# Nanobody design review: a Novosphingobium antibiotic biosynthesis monooxygenase

The starting design was a 125-residue nanobody that set its CDR2 and CDR3 loops against helices and strands of an antibiotic biosynthesis monooxygenase from Novosphingobium. None of these binders was made or assayed, so all structures and outcomes are computed.

Target sequence: MPIAIVGQFRIPVENLAAARPLMIAVIQASRAEAGCIEYNYAEDLLDPGLIRVSEIWESREHLAAHFKSAHMQRWIAERADLGLSSRQVTGFAAERGEPL

Starting nanobody: QVQLQESGGGLVQAGGSLRLSCAASGGTISRYTMGWFRQAPGKEREFVAASMHFIGYTYYADSVRGRFTISRDNAKNTVYLEMNSLKPEDTAVYYCAALKSNSDYSPRASEYDFWGQGTQVTVSS

Computed backbone of the complex, before any changes:
Amino acid sequence: MPIAIVGQFRIPVENLAAARPLMIAVIQASRAEAGCIEYNYAEDLLDPGLIRVSEIWESREHLAAHFKSAHMQRWIAERADLGLSSRQVTGFAAERGEPL
Amino acid sequence: QVQLQESGGGLVQAGGSLRLSCAASGGTISRYTMGWFRQAPGKEREFVAASMHFIGYTYYADSVRGRFTISRDNAKNTVYLEMNSLKPEDTAVYYCAALKSNSDYSPRASEYDFWGQGTQVTVSS
């Protein structure tokens, strides 16, 4: 059963320049993981500092392995130092979607 | 707001076992990633174990892997930590914590939203 993740978090605007290369690194490493179908962070065009999150994983097991990865453990430490706040992430068990 | 209350701590000989309980009220544990942390005197609060209900997975600190087991009883709205093969190094105050998301995980105490009062575990050599 695929898992869809929708969420958001904030990075203080003064820390965005430092945060971007670190976010790029975790995105790239996560996209290389087995079972990662999508892994995206996007800056909200109307709300500086708000980062929108979307992910799709082939299974619960793949998502569980993602949290054990070295790049994810590193990002968890880095985002605390960057002042990450207001993190809200929700998972949905979903059937595989089709292009519209 | 979820409120958490630990119990089951005490004094035990090295090699012994204890089972800690964390009773939750004001919210259902299935909506949270539930965790156990511990703090020895003069040390920072450290990660012990976490349970993610949504994905059915548990995570353990390397120092406790194979000896400790986290589990849930959703009907009793309670989380457990079964501790076997206890060592003097396991002596600490043990805290139950909840992260406000059923699909997120962190080994960092600063990312957890709700905390119990703690229960003392003392392992004598």

Residues are numbered sequentially along each chain, not by an antibody scheme. In CDR2, F54 lay against target I3, G91 and F92 and made a backbone hydrogen bond to target R60. Binder M52, I55, Y57 and Y59 covered the target's helical stretch from R60 to K68.

In CDR3, S101 and S103 hydrogen-bonded to the backbone of the target strand carrying V89 and G91. Binder D104 and E111 formed salt bridges with target R87 and R79 respectively. Binder Y105 rested on target F67, while binder P107 and R108 met the target helix around I76.

## 1. I55Q and P107A

The first mutant, I55Q with P107A, was strongly disfavored by the calculation relative to the start. Binder I55 had rested against target R60 and A64, and binder P107 against target I76. With both swapped, the nanobody could not be placed reliably. Lost nonpolar contact is a plausible cause, though neither swap was isolated.

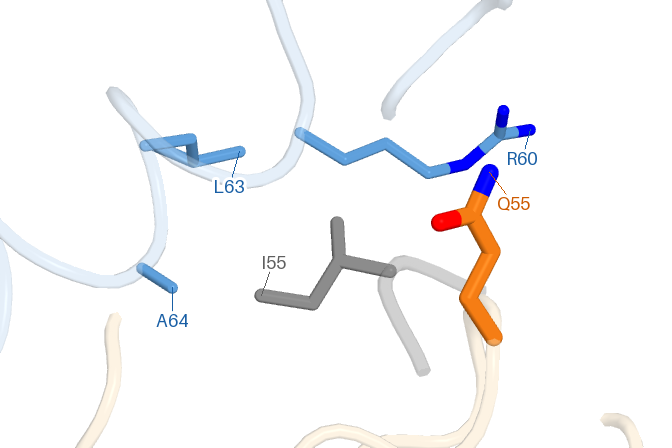
I55Q overlaid on the earlier pose near target R60, L63 and A64, with the old side chain gray, the new one orange and target residues blue. Dashes in these pictures mark polar contacts in a single prediction; the text goes by what most predictions agree on, which may be fewer bonds.

## 2. K100R and R108Q

Together, the CDR3 swaps K100R and R108Q were predicted to improve binding. K100 had no consistent partner, whereas R100 reached target Q88. The shorter Q108 kept contact with target I76 and A80 but gave up A77. Either the added contact or a neutral side chain over this nonpolar patch may have helped. Both swaps entered the running best.

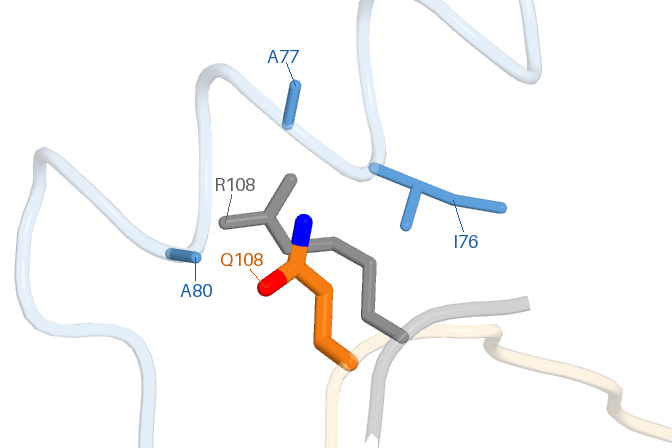
R108Q beside target I76, A77 and A80.

## 3. I55F

On its own, I55F was expected to hurt binding badly. In the running best, this CDR2 isoleucine nestled among target R60, L63 and A64, and phenylalanine left no dependable binding mode. Both residues are hydrophobic, so shape probably mattered: a rigid ring may fit this helical surface less well than a compact, branched chain.

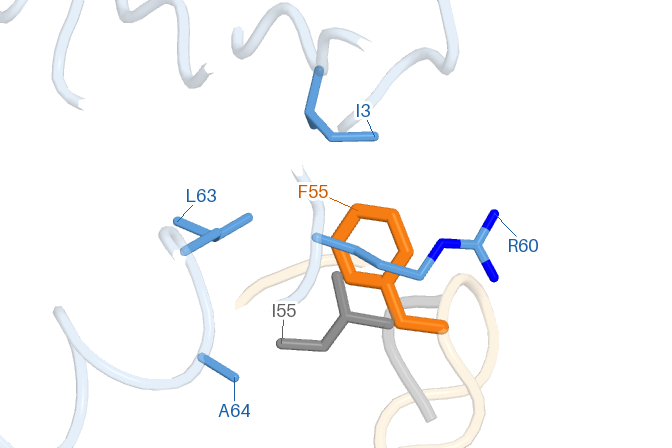
I55F with target I3, R60, L63 and A64.

## 4. M52N, H53W and P107N

The calculation favored the combination of M52N, H53W and P107N. N52 lost the methionine's contact with target F67, position 53 had no regular partner before or after, and N107 only grazed target I76, where proline had packed.

Elsewhere, binder I55 and Y57 gained contact with target F67, and binder Y105 with target I76. Binder I55, Y57 and R100 lost target A64, E61 and Q88 respectively. The swapped residues' own contacts do not explain the gain, which may reflect their neighbors resettling. All three swaps were carried forward.

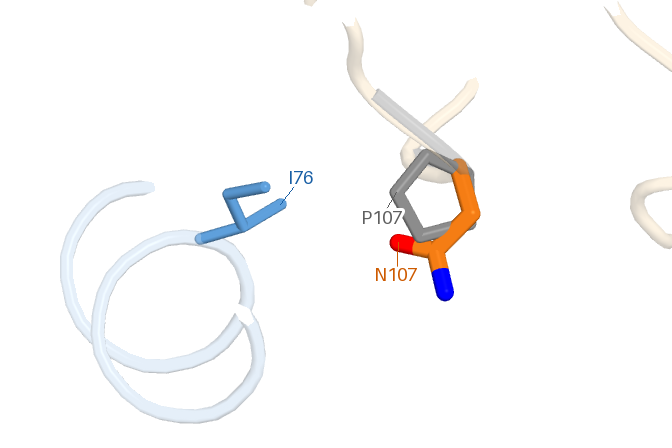
P107N next to target I76.

## 5. I55F

Applied to the new running best, I55F was predicted to impair binding severely. Isoleucine now touched target R60, L63 and F67, while the mutant had no trustworthy placement. The changes nearby in CDR2 had apparently not made the site more accepting of a ring.

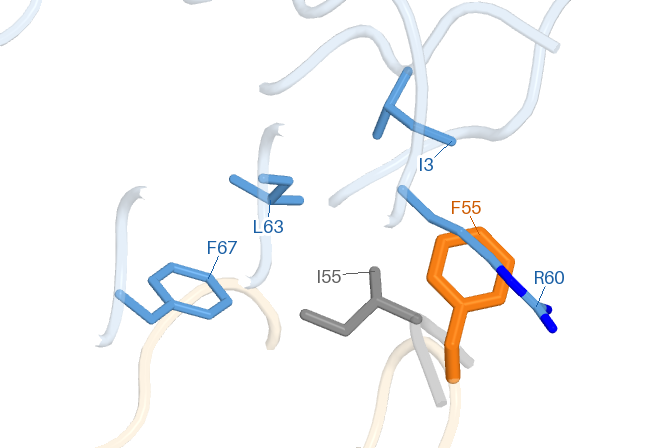
I55F among target I3, R60, L63 and F67.

## 6. F54Y

The single CDR2 swap F54Y was heavily disfavored by the calculation. F54 had made a backbone hydrogen bond to target R60, which tyrosine could in principle keep, yet the mutant's pose was uncertain. The only chemical difference is a hydroxyl, which may have lacked room or a polar partner.

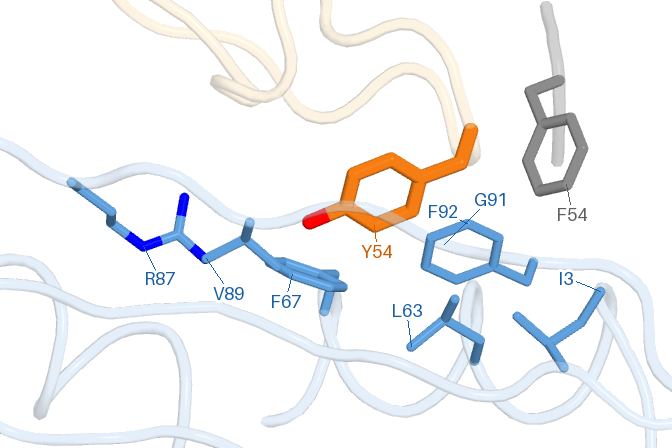
F54Y with target I3, L63, F67, R87, V89, G91 and F92.

## 7. I55Y and R100Y

Pairing I55Y with R100Y was expected to hurt binding greatly. Y55 kept the isoleucine's contacts with target L63 and F67 but lost R60. Y100 leaned on target Q88, whereas arginine had only brushed target V89. The phenylalanine results cast suspicion on the ring at binder position 55, although R100Y may have contributed.

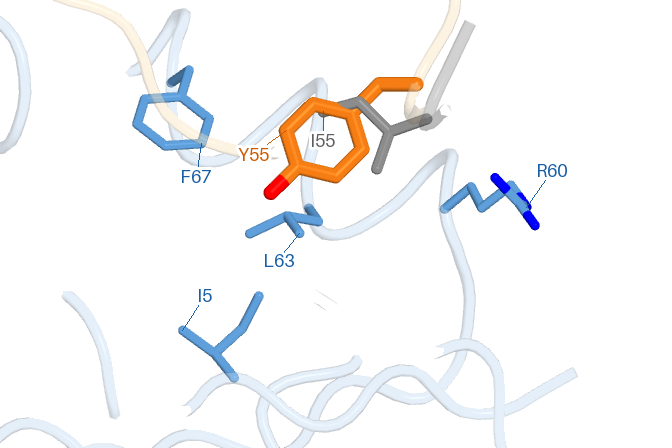
I55Y near target I5, R60, L63 and F67.

## 8. Y57G

Y57G, in CDR2, was predicted to improve binding. Tyrosine had covered target A64 and F67, while glycine scarcely reached A64. In exchange, binder T58 gained a backbone hydrogen bond to target K68, and binder Y59 bonded to the backbone of target A64. Binder I55 traded target R60 for A64.

Removing the ring, or adding glycine's flexibility, probably let the loop settle more comfortably along the helix. This swap joined the running best.

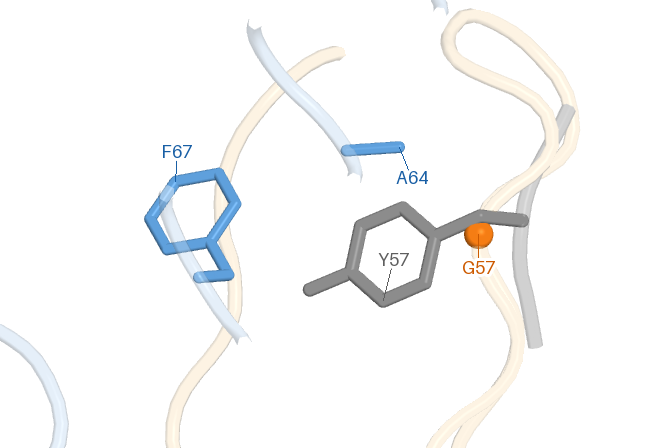
Y57G beside target A64 and F67.

## 9. S101N, Q108E and A109P

A large loss of binding was predicted for S101N, Q108E and A109P in CDR3. N101 lost serine's hydrogen bond to the backbone of target V89, E108 kept target A80 but not I76, and position 109 still had no stable contact.

Binder D104 gained contact with target F67, but the hydrogen bonds from binder T58 and Y59 disappeared, and binder Y105 left target I76. The disturbance thus seemed to spread across both loops.

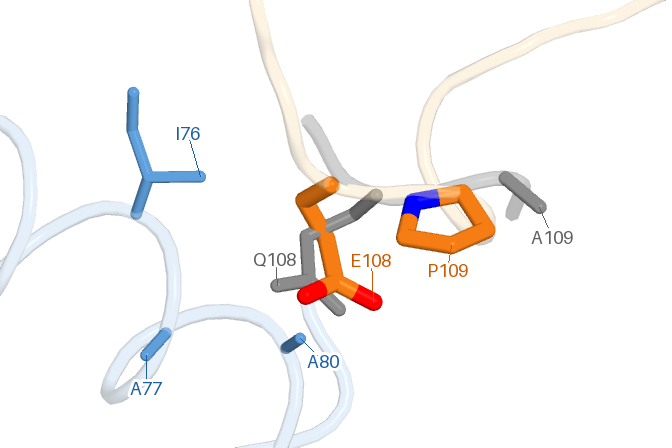
Q108E and A109P with target I76, A77 and A80.

## 10. Y59D and D104F

The mutant carrying Y59D and D104F was sharply disfavored by the calculation, and no convincing complex emerged. Y59 had lain against target F67 and K68 while bonding to the backbone of A64, and D104 had paired with target R87. Removing an aromatic contact and a salt bridge together probably weakened the hold of both loops.

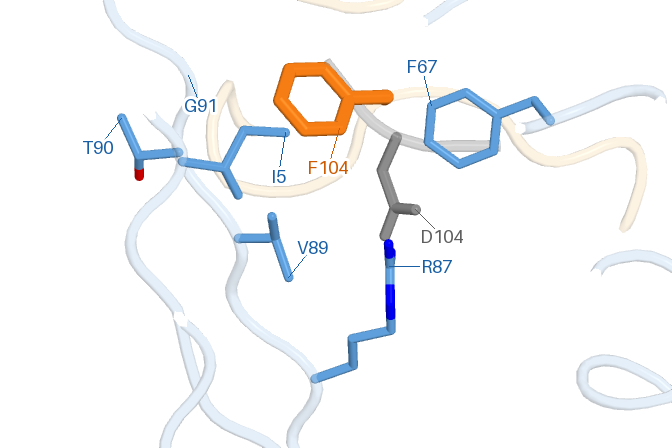
D104F near target I5, F67, R87 and V89 to G91.

## 11. I55F, D104M and E111Y

Combining I55F, D104M and E111Y was predicted to impair binding drastically, leaving the pose unresolved. I55 had contacted target L63, A64 and F67. D104 and E111 had paired with target R87 and R79, and E111 also touched target L84. Neutral replacements cannot form those salt bridges, but I55F had been damaging alone, so their separate cost is unknown.

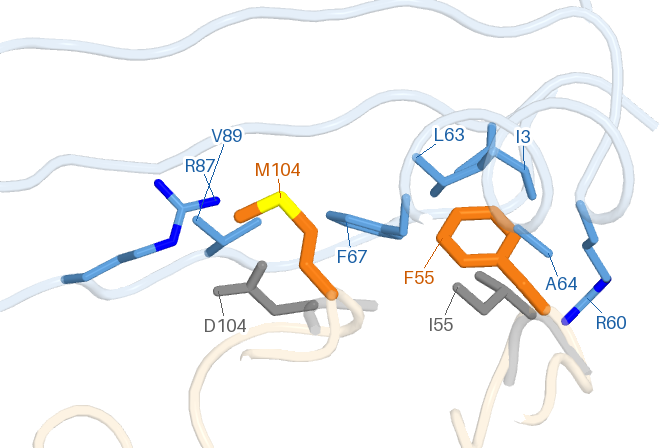
I55F and D104M overlaid on the earlier pose, with target R60, L63, A64, F67 and R87.

## 12. T58V, S101R and N102Y

T58V, S101R and N102Y were together expected to hurt binding a great deal. The original residues all made hydrogen bonds involving backbone, to target K68, V89 and G91 respectively. The mutant could not be positioned with confidence. Arginine and tyrosine may be too large for the close approach to the strand that serine and asparagine allowed.

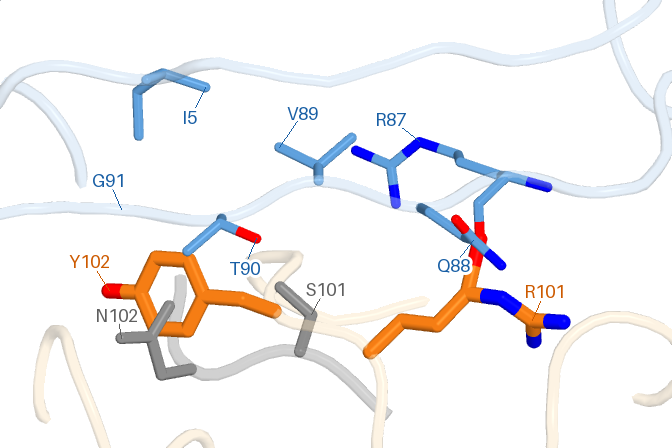
N102Y and S101R beside target I5 and R87 to G91.

## 13. Y59D

The calculation strongly disfavored Y59D alone. Aspartate lost the tyrosine's hydrogen bond to target A64 and its contact with F67, and only skimmed target K68 despite their opposite charges. Binder I55 also lost target A64, and binder Y105 lost target I76.

New contacts from binder S101, N102 and D104 to target V89, T90 and F67 did not compensate. The tyrosine's reach and broad ring seem to matter more here than a possible charge pair.

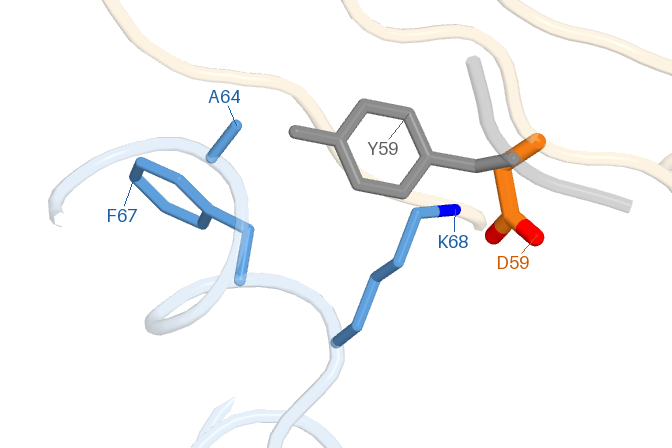
Y59D with target A64, F67 and K68.

## 14. S106L, Q108R and A109E

With S106L, Q108R and A109E, predicted binding fell steeply and no reliable pose remained. S106 had lightly touched target I76 and R79, Q108 had rested on target I76 and A80, and A109 had no lasting partner. Arginine at 108 had been compatible with the starting pose, so crowding by leucine or the new acid may have contributed, but the contacts do not settle it.

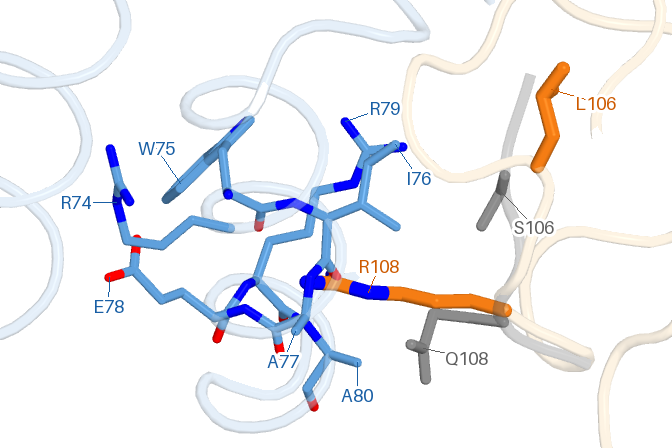
Q108R and S106L overlaid on the earlier pose beside target R74 to A80.

## 15. Y59I, N102G and N107Q

Y59I, N102G and N107Q were jointly predicted to impair binding severely. Y59 had engaged target A64, F67 and K68, N102 had bonded to the backbone of target G91, and N107 had grazed target I76. The mutant found no well-defined placement, plausibly because isoleucine and glycine offer no side-chain hydrogen bonds to the helix or strand.

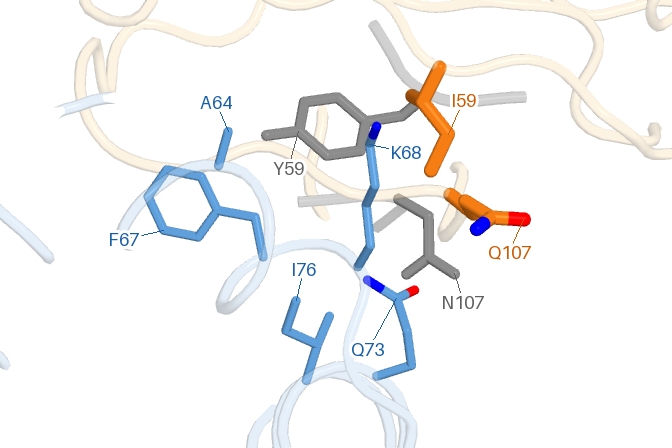
Y59I and N107Q with target A64, F67, K68, Q73 and I76.

## 16. I55Y, Y59H and N107Q

The set I55Y, Y59H and N107Q was expected to hurt binding, though less than the preceding mutant. Y55 kept target L63, A64 and F67 and added R60. H59 stayed against target F67 and K68 but lost the hydrogen bond to A64. Q107 remained marginal, brushing target Q73 as well as I76. Histidine's ring may have preserved part of the role of binder Y59.

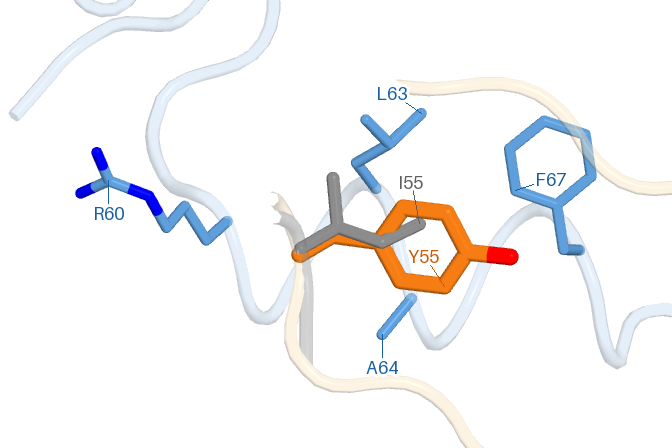
I55Y against target R60, L63, A64 and F67.

## 17. D104E and Y105L

D104E with Y105L was disfavored by the calculation by a wide margin. The longer E104 kept the salt bridge to target R87, added one to R79, and lay against F67 and R87. L105 held target F67 but lost I76.

In CDR2, T58 lost its bond to target K68, while Y59 lost contact with that lysine and moved its hydrogen bond from target A64 to F67. The extra salt bridge apparently could not offset the poorer fit elsewhere.

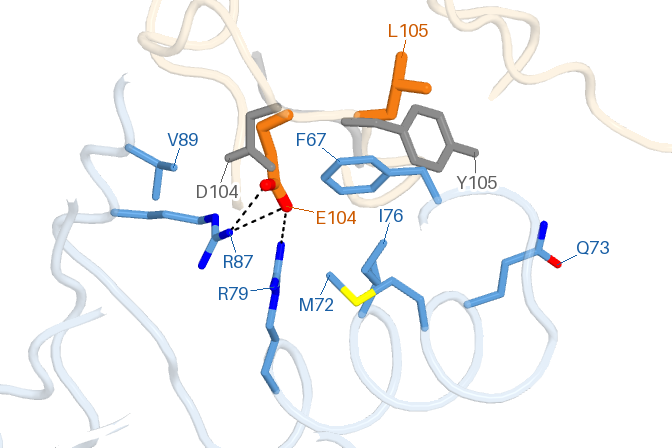
D104E and Y105L near target F67, I76, R79 and R87.

## 18. F54Y, Y105V and Q108L

Binding was predicted to suffer greatly from F54Y, Y105V and Q108L, with no credible pose. F54 had contacted target I3, R60 and G91, Y105 had spanned target F67 and I76, and Q108 had met target I76 and A80. F54Y, already harmful alone, may suffice as an explanation, though valine also has much less reach than tyrosine.

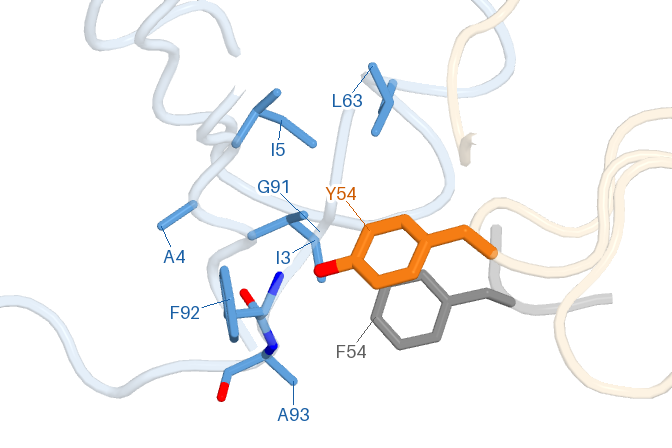
F54Y overlaid on the earlier pose, with target I3 to I5, L63 and G91 to A93.

## 19. S103N and E111V

The CDR3 pair S103N and E111V was expected to hurt binding badly. S103 had bonded to the backbone of target G91, and E111 had paired with target R79 while touching L84. The mutant's position was uncertain. Valine cannot keep the salt bridge and asparagine may crowd the strand, so either could be responsible.

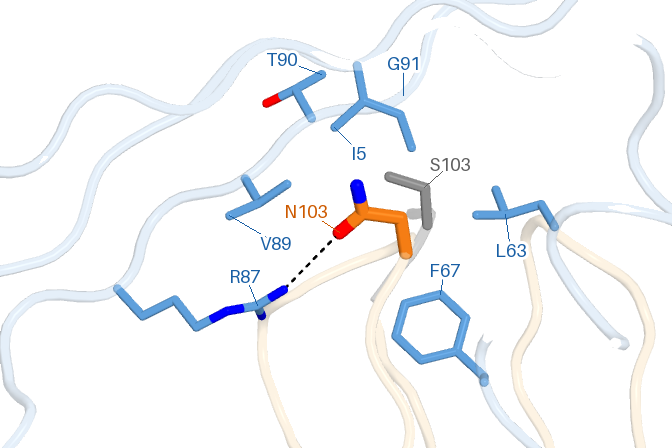
S103N with target I5, L63, F67, R87 and V89 to G91.

## The final design and what the target wants

The best design overall was mutant 8, carrying M52N, H53W, Y57G, K100R, P107N and R108Q. The calculation strongly favored it over the start and gave it a confident interface.

Final nanobody: QVQLQESGGGLVQAGGSLRLSCAASGGTISRYTMGWFRQAPGKEREFVAASNWFIGGTYYADSVRGRFTISRDNAKNTVYLEMNSLKPEDTAVYYCAALRSNSDYSNQASEYDFWGQGTQVTVSS

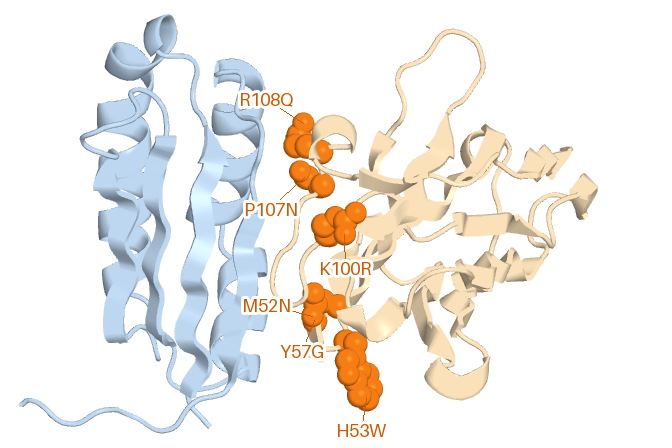
The final complex, with the target pale blue, the binder pale orange and side chains that differ from the start as orange spheres.

In CDR2, the predictions favor phenylalanine at 54 against target I3, R60 and G91, and compact isoleucine at 55 against target L63, A64 and F67. They also favor glycine over tyrosine at 57, with the adjacent T58 making a backbone hydrogen bond to target K68. Tyrosine at 59 supplies both a ring for target F67 and K68 and a hydrogen bond to A64. The preferences at binder positions 54, 55, 57 and 59 are the best supported, because single swaps isolated them.

In CDR3, the evidence comes from combined swaps and is less specific. The predictions favor small polar residues at 101 to 103 for the backbone of target V89 and G91, and the acids D104 and E111 for target R87 and R79. They also favor keeping binder Y105 across target F67 and I76, and binder Q108 over target I76 and A80.

The changes to avoid, by these predictions, are an aromatic ring at binder position 55, a hydroxyl on the ring at 54 and a short acid at 59. Bulk beside the target strand and loss of either salt bridge also look risky. Added contacts alone were a poor guide, since several disfavored mutants gained them while losing hydrogen bonds to the target's backbone.